Biochemist: How does a binder grip a site where greasy helical side chains sit among lysines and arginines, beside strands bearing acidic groups? Covering the hydrophobic surface means accommodating those charges too.

The target is a DUF3006 domain-containing protein from Bacillota: MKDKAVVDRIVDGLHAVLLVGESEEERIVPLARLPEGVREGMWLEVRFDGETLVEAEIDHEETERVKKRIAAKLEALRRRGLKGM

The starting binder is a nanobody: QVQLQESGGGLVQAGGSLRLSCAASGNINGNNIMGWYRQAPGKEREFVASIFGSTFTRYADSVKGRFTISRDNAKNTVYLQMNSLKPEDTAVYYCAVDLSPRYFGSDDPDYWGQGTQVTVSS

In silico complex, binder last:
């Protein structure tokens, strides 16, 4: 019923591009349809009725968990690049 | 399949600046880490900078404060602004992309550009 999504980018301050579910399907929604304070990189629980976004909530716990995972990946890339090809 | 094309390299005097660009094309969405690496003759390739989204960045210690990575996700383009260049920055600079930053897997980038030469003369 609800899916997880991440705000991939915000375009022109008017629209958000979401990556929805495990398939990371791009869905474009008006920024005004999202909760106040939504920013790039935040995770949401969303529900669509067809192509229409009907429910969206910020998932703060998932947002923080994924932020830590990405930070660890960025650091790993930084450290591994010191070893060469 | 993703193609990466670097541009902006060249010859510059020490203390000067250059701005590198890397355009990504092909089957790519915005859920990726893009970055810059460099390799000087006779040396191992080294990490320079990486970015996820618009705000999550990392830099090699040797370039902090002098280089800035940024990106325009609408154009799938990443930039490296290089200021206060030193002869030690002379290298071929490679753009790279990691397409699976949310999942555990290989720690190596998935695709690499062909590289652009940066030469800093004293």

Structural biologist: All the structures and binding effects we discuss are computed, not measured. Numbering runs sequentially along each chain rather than following an antibody scheme, and every swap is in the binder.

Biochemist: Does changing serine 100 to histidine and phenylalanine 104 to tyrosine make the association less stable?

Structural biologist: Yes, it is predicted to be less stable. In the starting CDR3, Ser100 grazes target Lys73 and Phe104 has no consistent partner. The mutant cannot be placed reliably, so contacts don't explain the loss. The starting design remains the current lead.

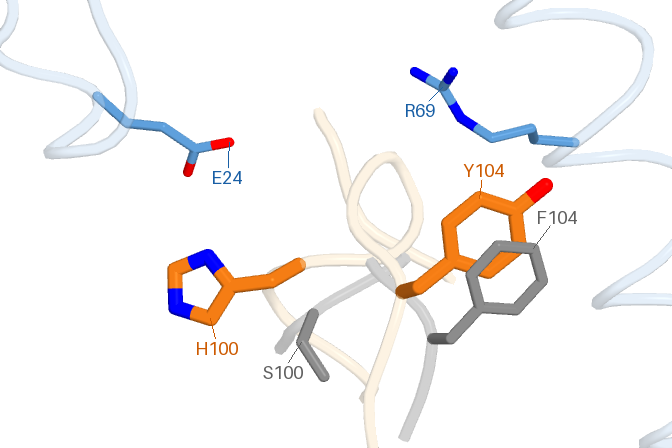
Serine 100 to histidine and phenylalanine 104 to tyrosine, old side chains gray and new orange, with target Glu24 and Arg69 in blue. In every panel, a dashed line is a polar contact in that particular model; some don't hold up in repeat predictions, and the text doesn't count them.

Biochemist: How do isoleucine 33 to valine and aspartate 98 to proline affect binding strength?

Structural biologist: Predicted strength decreases. Ile33 in CDR1 rests against target Lys73, Leu74 and Leu77, while Asp98 in CDR3 pairs with that lysine. The mutant's placement is uncertain, but valine may cover less helix, or proline may distort the loop.

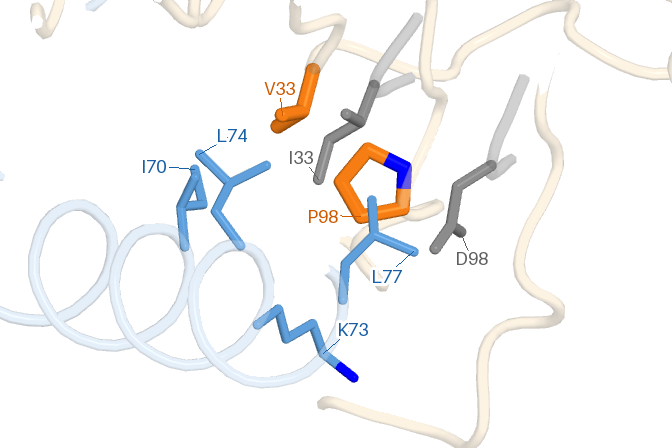
Isoleucine 33 to valine and aspartate 98 to proline, with target Lys73, Leu74 and Leu77.

Biochemist: True or false: with arginine 58 to serine and aspartate 98 to leucine, the nanobody no longer binds as well.

Structural biologist: False; predicted binding is far better, and this becomes the current lead. In CDR2, Arg58 packs against target Leu74 and pairs with Glu75, whereas serine merely brushes target Arg78. Leu98 trades the salt bridge to target Lys73 for packing on Leu77. Hydrophobic burial may outweigh those ion pairs, though neither swap is tested alone.

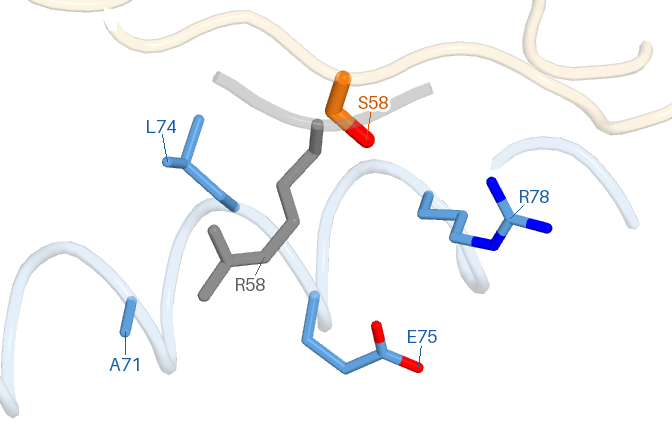
Arginine 58 to serine, with target Leu74, Glu75 and Arg78.

Biochemist: How does the mutant with phenylalanine 56 to tyrosine and phenylalanine 104 to leucine fare?

Structural biologist: It fares better in the predictions, and both swaps carry forward. Phe56 in CDR2 lacks a steady partner in the current lead, but tyrosine lies against target Ile70 and Leu74. Leu104 packs on target Arg69, which phenylalanine only skims. Either may improve the fit along the helix.

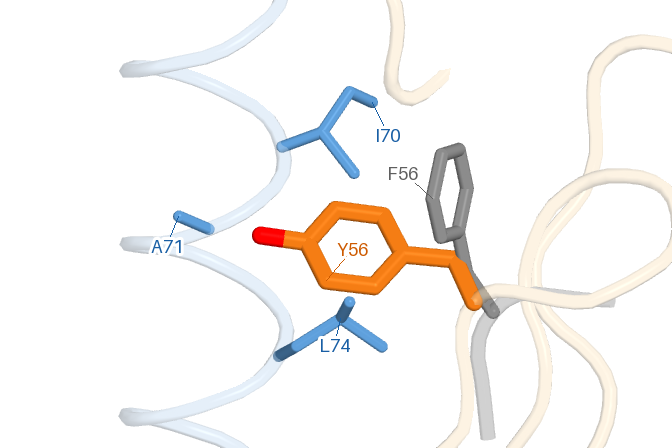
Phenylalanine 56 to tyrosine, with target Ile70, Ala71 and Leu74.

Biochemist: Are asparagine 29 to lysine and phenylalanine 52 to lysine likely to make the binder stickier?

Structural biologist: No, it is predicted to be far less sticky. Asn29 in CDR1 hydrogen-bonds to target Glu24, and Phe52 in CDR2 covers target Ile70 and Leu74. No dependable arrangement emerges for the mutant; a charge facing that greasy patch is plausibly costly.

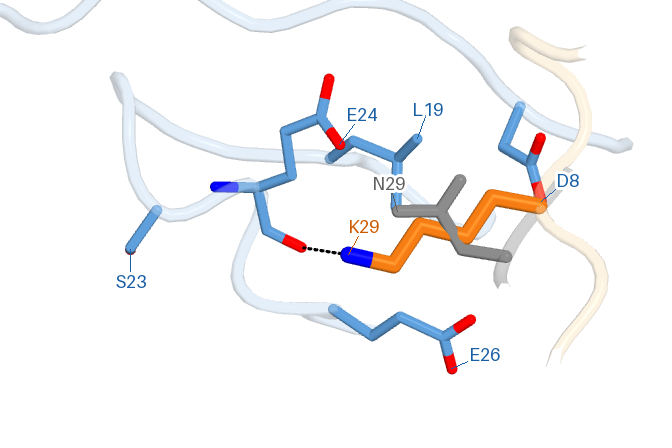
Asparagine 29 to lysine, with target Leu19, Glu24 and Glu26.

Biochemist: Are tyrosine 56 to methionine and proline 109 to leucine enhancing, neutral or detrimental for affinity?

Structural biologist: Strongly detrimental, as modelled. Met56 keeps target Ile70 and Leu74 and adds Ala71. In CDR3, Pro109 touches target Leu77 and Leu82, but leucine retains only Leu77. Binder Ser54 also loses its backbone hydrogen bond to target Glu40. Rigid rings may hold this surface in shape better.

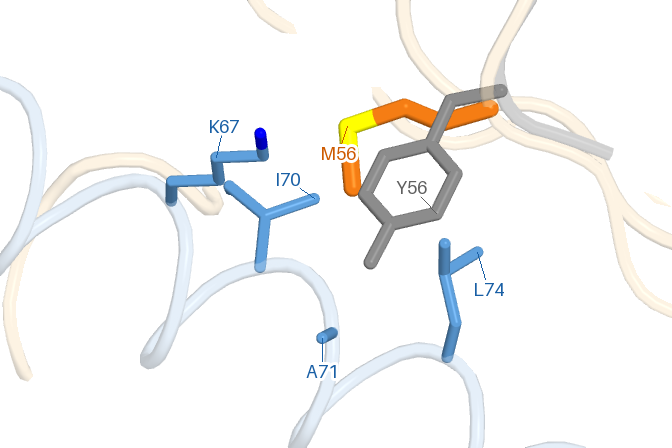
Tyrosine 56 to methionine, with target Ile70, Ala71 and Leu74.

Biochemist: Do serine 58 to valine and serine 100 to histidine make the association less stable?

Structural biologist: No, computed stability rises, making this the current lead. Both serines make only glancing contact, whereas Val58 packs against target Leu74 and Arg78, and His100 hydrogen-bonds to target Glu24. Each seems to suit its neighbours. The earlier loss involving His100 has a different companion swap and background.

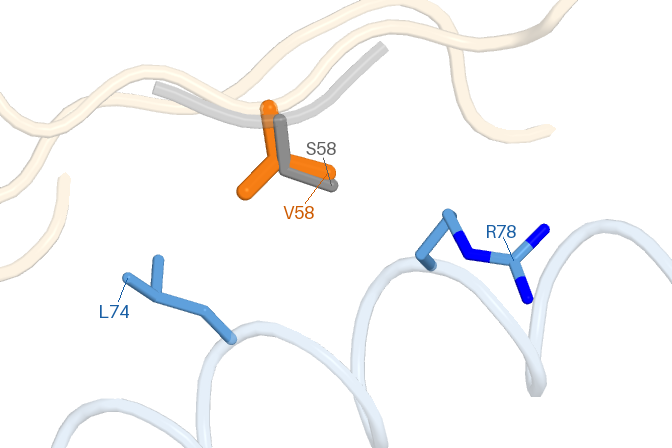
Serine 58 to valine, with target Leu74 and Arg78.

Biochemist: What is the impact of phenylalanine 52 to tryptophan and arginine 102 to methionine?

Structural biologist: Predicted binding strength decreases sharply. Arg102 in CDR3 packs on target Val6, Trp43 and Val66 and forms a salt bridge with Asp8. Methionine loses the Val6 and Asp8 contacts, while Trp52 keeps target Ile70 but loses Leu74. Missing charge and excess bulk could both contribute.

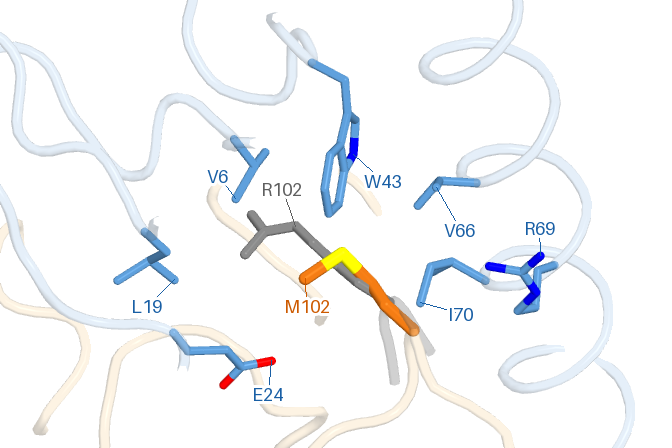
Arginine 102 to methionine, with target Val6, Trp43 and Val66.

Biochemist: True or false: tyrosine 103 to valine with serine 106 to threonine binds less well than the current lead.

Structural biologist: True, far less well by prediction. In CDR3, Tyr103 hydrogen-bonds to the target's Gly21 backbone and packs on its Glu24 and Trp43. Valine, probably too short, only grazes target Arg69 and Lys73. Thr106 preserves serine's backbone bond to that lysine.

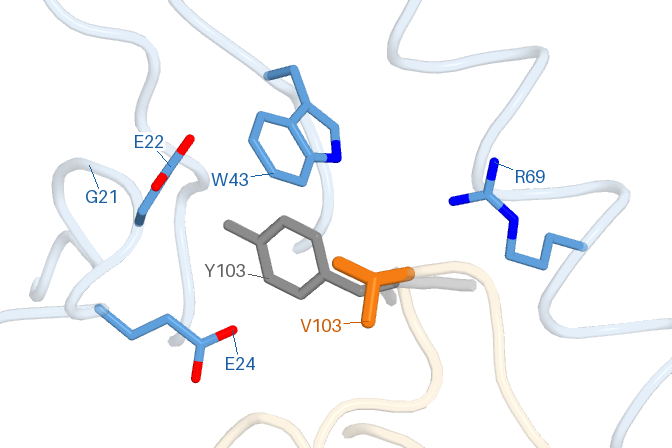
Tyrosine 103 to valine, with target Gly21, Glu24 and Trp43.

Biochemist: Briefly, how does asparagine 29 to glycine with serine 106 to threonine fare?

Structural biologist: Far worse, computationally. Glycine gives up the hydrogen bond to target Glu24 and may loosen CDR1. Thr106 again keeps its backbone bond to target Lys73, but it appears in both of these losing mutants, so it cannot be assumed harmless.

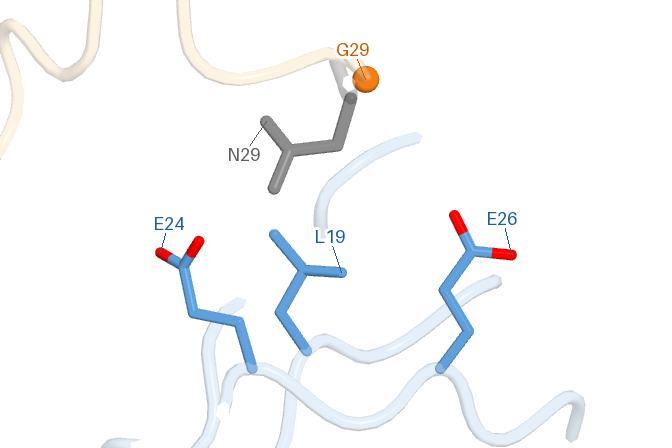
Asparagine 29 to glycine, with target Leu19, Glu24 and Glu26.

Biochemist: Would asparagine 31 to methionine and arginine 102 to glutamine make it stickier?

Structural biologist: No, it is expected to be less sticky. In CDR1, Met31 exchanges asparagine's hydrogen bond to target Glu24 for packing on Val6. Gln102 keeps target Trp43 and Val66 and bonds to Glu24, which may partly offset losing the Asp8 salt bridge.

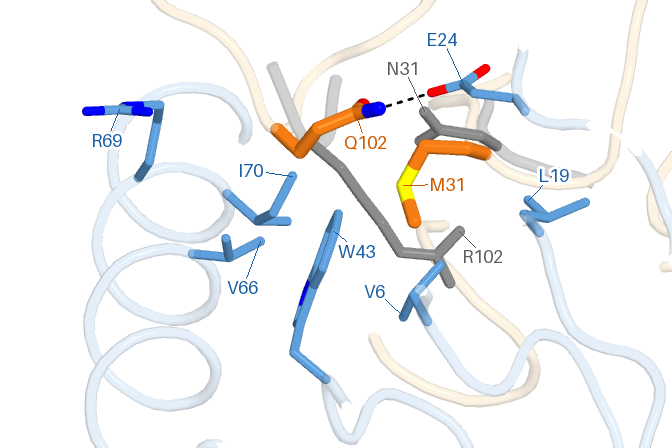
Asparagine 31 to methionine and arginine 102 to glutamine, with target Val6, Glu24 and Trp43.

Biochemist: How would you classify glycine 105 to arginine with aspartate 107 to asparagine?

Structural biologist: Highly detrimental to predicted affinity. Both CDR3 residues hold target Lys73, Gly105 through its backbone and Asp107 through a salt bridge. Arg105 finds no steady partner, and Asn107 reduces the bridge to a hydrogen bond. A more positive loop probably suits this basic helix poorly.

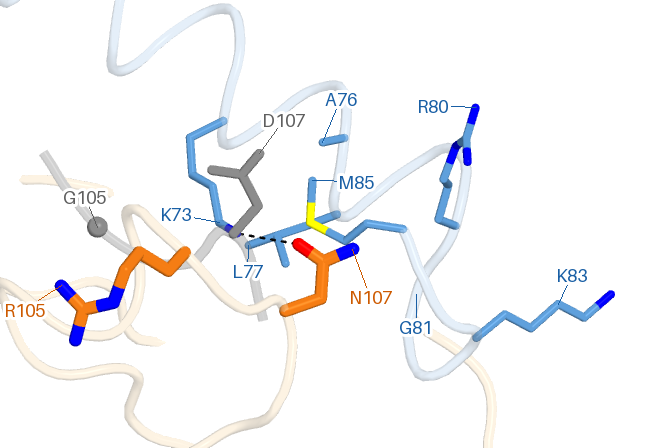
Glycine 105 to arginine and aspartate 107 to asparagine, with target Lys73, Leu77 and Arg80.

Biochemist: Do arginine 102 to tyrosine and tyrosine 103 to histidine destabilize the association?

Structural biologist: Yes, the modelled association is much less stable. Tyr102 preserves arginine's packing but not its salt bridge to target Asp8. His103 leaves target Gly21, Glu24 and Trp43, bonding through its backbone to Lys73 instead. The loop seems to lose its polar hold around the strands.

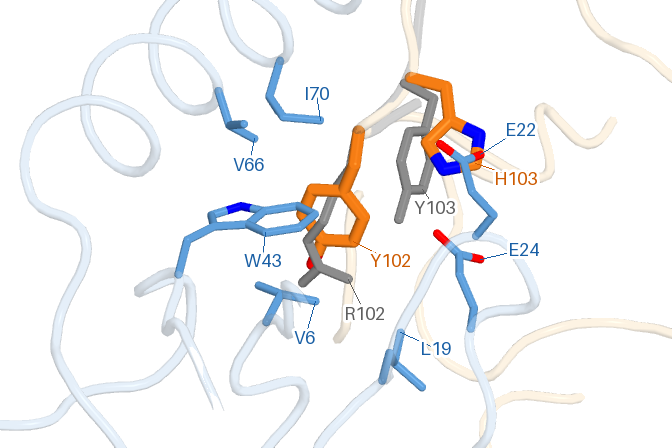
Arginine 102 to tyrosine and tyrosine 103 to histidine, with target Val6, Glu24 and Trp43.

Biochemist: What do tyrosine 103 to leucine and leucine 104 to tryptophan do to binding strength?

Structural biologist: Computed strength falls steeply, with no trustworthy geometry for the mutant. Leucine lacks tyrosine's hydroxyl for bonding to target Gly21, and tryptophan might crowd target Arg69 where Leu104 packs, but both explanations are conjecture.

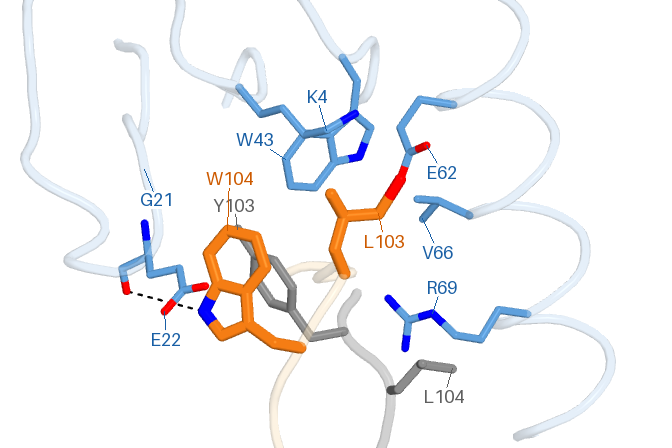
Tyrosine 103 to leucine and leucine 104 to tryptophan, with target Gly21, Trp43 and Arg69.

Biochemist: True or false: proline 101 to leucine with arginine 102 to glycine weakens binding.

Structural biologist: True, predicted binding is far weaker. Pro101 sits against target Ile70 and Lys73, and glycine removes the whole side chain reaching target Asp8 and Trp43. The new contacts are unresolved, though CDR3 plausibly becomes floppier too.

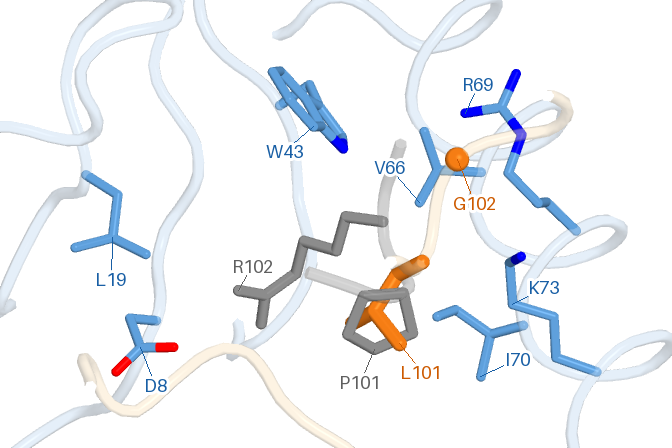
Proline 101 to leucine and arginine 102 to glycine, overlaid on the current lead's pose, with target Asp8, Trp43 and Ile70.

Biochemist: How does histidine 100 to tyrosine with arginine 102 to tyrosine compare with the current lead?

Structural biologist: It is predicted to fare far worse. Tyr100 touches target Glu24 without histidine's hydrogen bond. Tyr102 adds packing on target Ile70 but loses the Asp8 salt bridge. Extra aromatic surface apparently cannot replace polar partners for these acids.

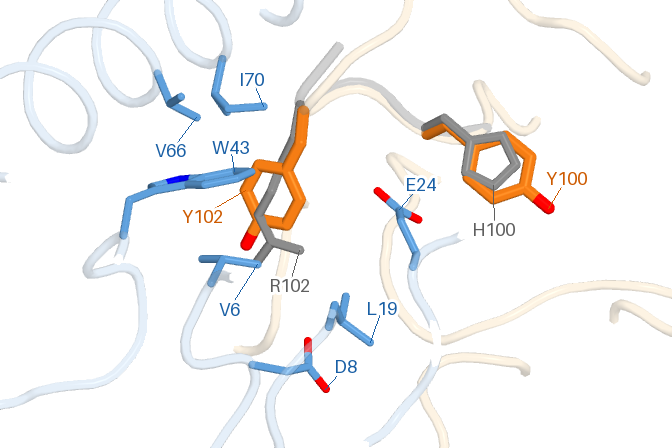
Histidine 100 to tyrosine and arginine 102 to tyrosine, with target Asp8, Glu24 and Ile70.

Biochemist: Are glycine 30 to leucine and serine 50 to alanine likely to add stickiness?

Structural biologist: No, the modelled binder is much less sticky. Leu30 packs on target Asp8 and Arg9, where glycine barely reaches, and position 50 skims target Leu74 either way. Elsewhere, binder Phe52 loses that leucine and binder Ser54 loses its backbone bond to target Glu40, so added CDR1 bulk may displace CDR2.

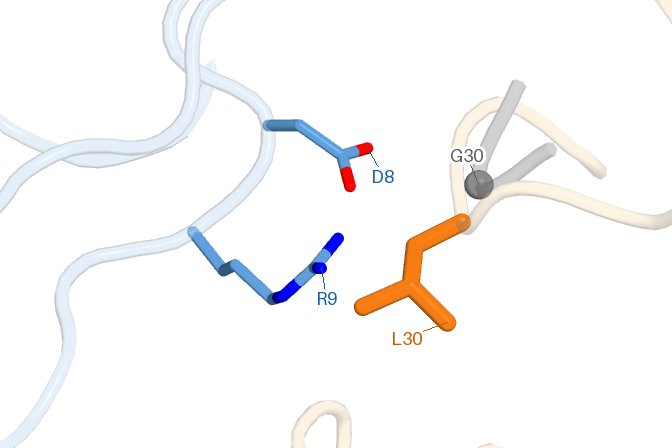
Glycine 30 to leucine, with target Asp8 and Arg9.

Biochemist: Enhancing, neutral or detrimental: tyrosine 56 to phenylalanine with histidine 100 to leucine?

Structural biologist: Severely detrimental to computed affinity. Tyr56 covers target Ile70, Ala71 and Leu74, and His100 bonds to target Glu24. Both swaps remove hydrogen-bonding groups, but without a reliable placement the contacts cannot say which matters.

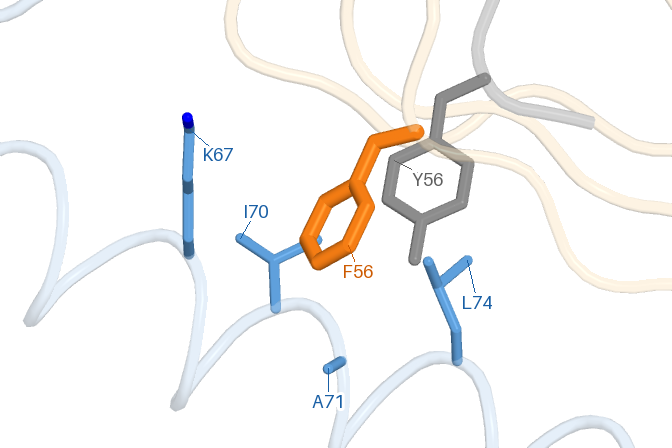
Tyrosine 56 to phenylalanine, with target Ile70, Ala71 and Leu74.

Biochemist: Do asparagine 29 to isoleucine and proline 101 to isoleucine make the association less stable?

Structural biologist: Yes, far less stable in the prediction. Ile101 keeps proline's contacts with target Ile70 and Lys73, but binder positions 29 and 31 both lose their hydrogen bonds to target Glu24. That disruption, or losing proline's stiffness, may be responsible.

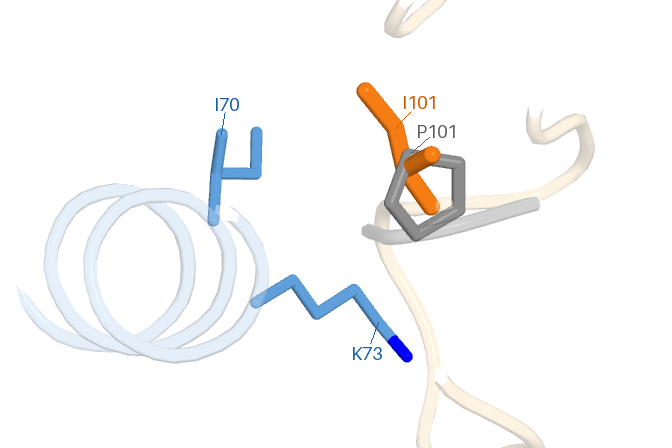
Proline 101 to isoleucine, with target Ile70 and Lys73.

Biochemist: Which design comes out best overall?

Structural biologist: The current lead, carrying Tyr56, Val58, Leu98, His100 and Leu104. It is predicted to bind far better than the start, with a confidently modelled interface.

Its sequence is: QVQLQESGGGLVQAGGSLRLSCAASGNINGNNIMGWYRQAPGKEREFVASIFGSTYTVYADSVKGRFTISRDNAKNTVYLQMNSLKPEDTAVYYCAVLLHPRYLGSDDPDYWGQGTQVTVSS

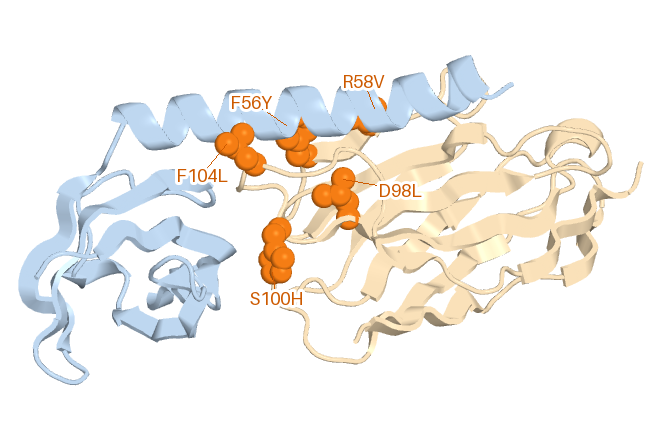
The final complex, target pale blue and binder pale orange, with side chains that differ from the start as orange spheres.

Biochemist: So what does this target want from a binder?

Structural biologist: The swaps come in pairs, so individual preferences are inferred. The predictions favor hydrophobic cover for target Ile70, Leu74 and Leu77: aromatic Phe47, Phe52 and Tyr56 on the binder, alongside aliphatic Ile33, Val58, Leu98 and Pro109. Binder Pro101 and Leu104 extend the packing along the helix.

The surrounding charges favor polar partners. Binder Asn29, Asn31 and His100 hydrogen-bond to target Glu24, and binder Ser54 to target Glu40, while binder Asp107 and Asp108 pair with target Lys73 and Arg80. Binder positions 102 and 103 do both jobs, with a long, positive arginine and a hydroxyl-bearing tyrosine that pack on target Trp43 while making polar bonds.

The predictions argue against charging the hydrophobic patch, enlarging binder Gly30 or Gly105, replacing its interface prolines, Arg102 or Tyr103, or trading the hydrogen bonds around target Glu24 for greasy bulk.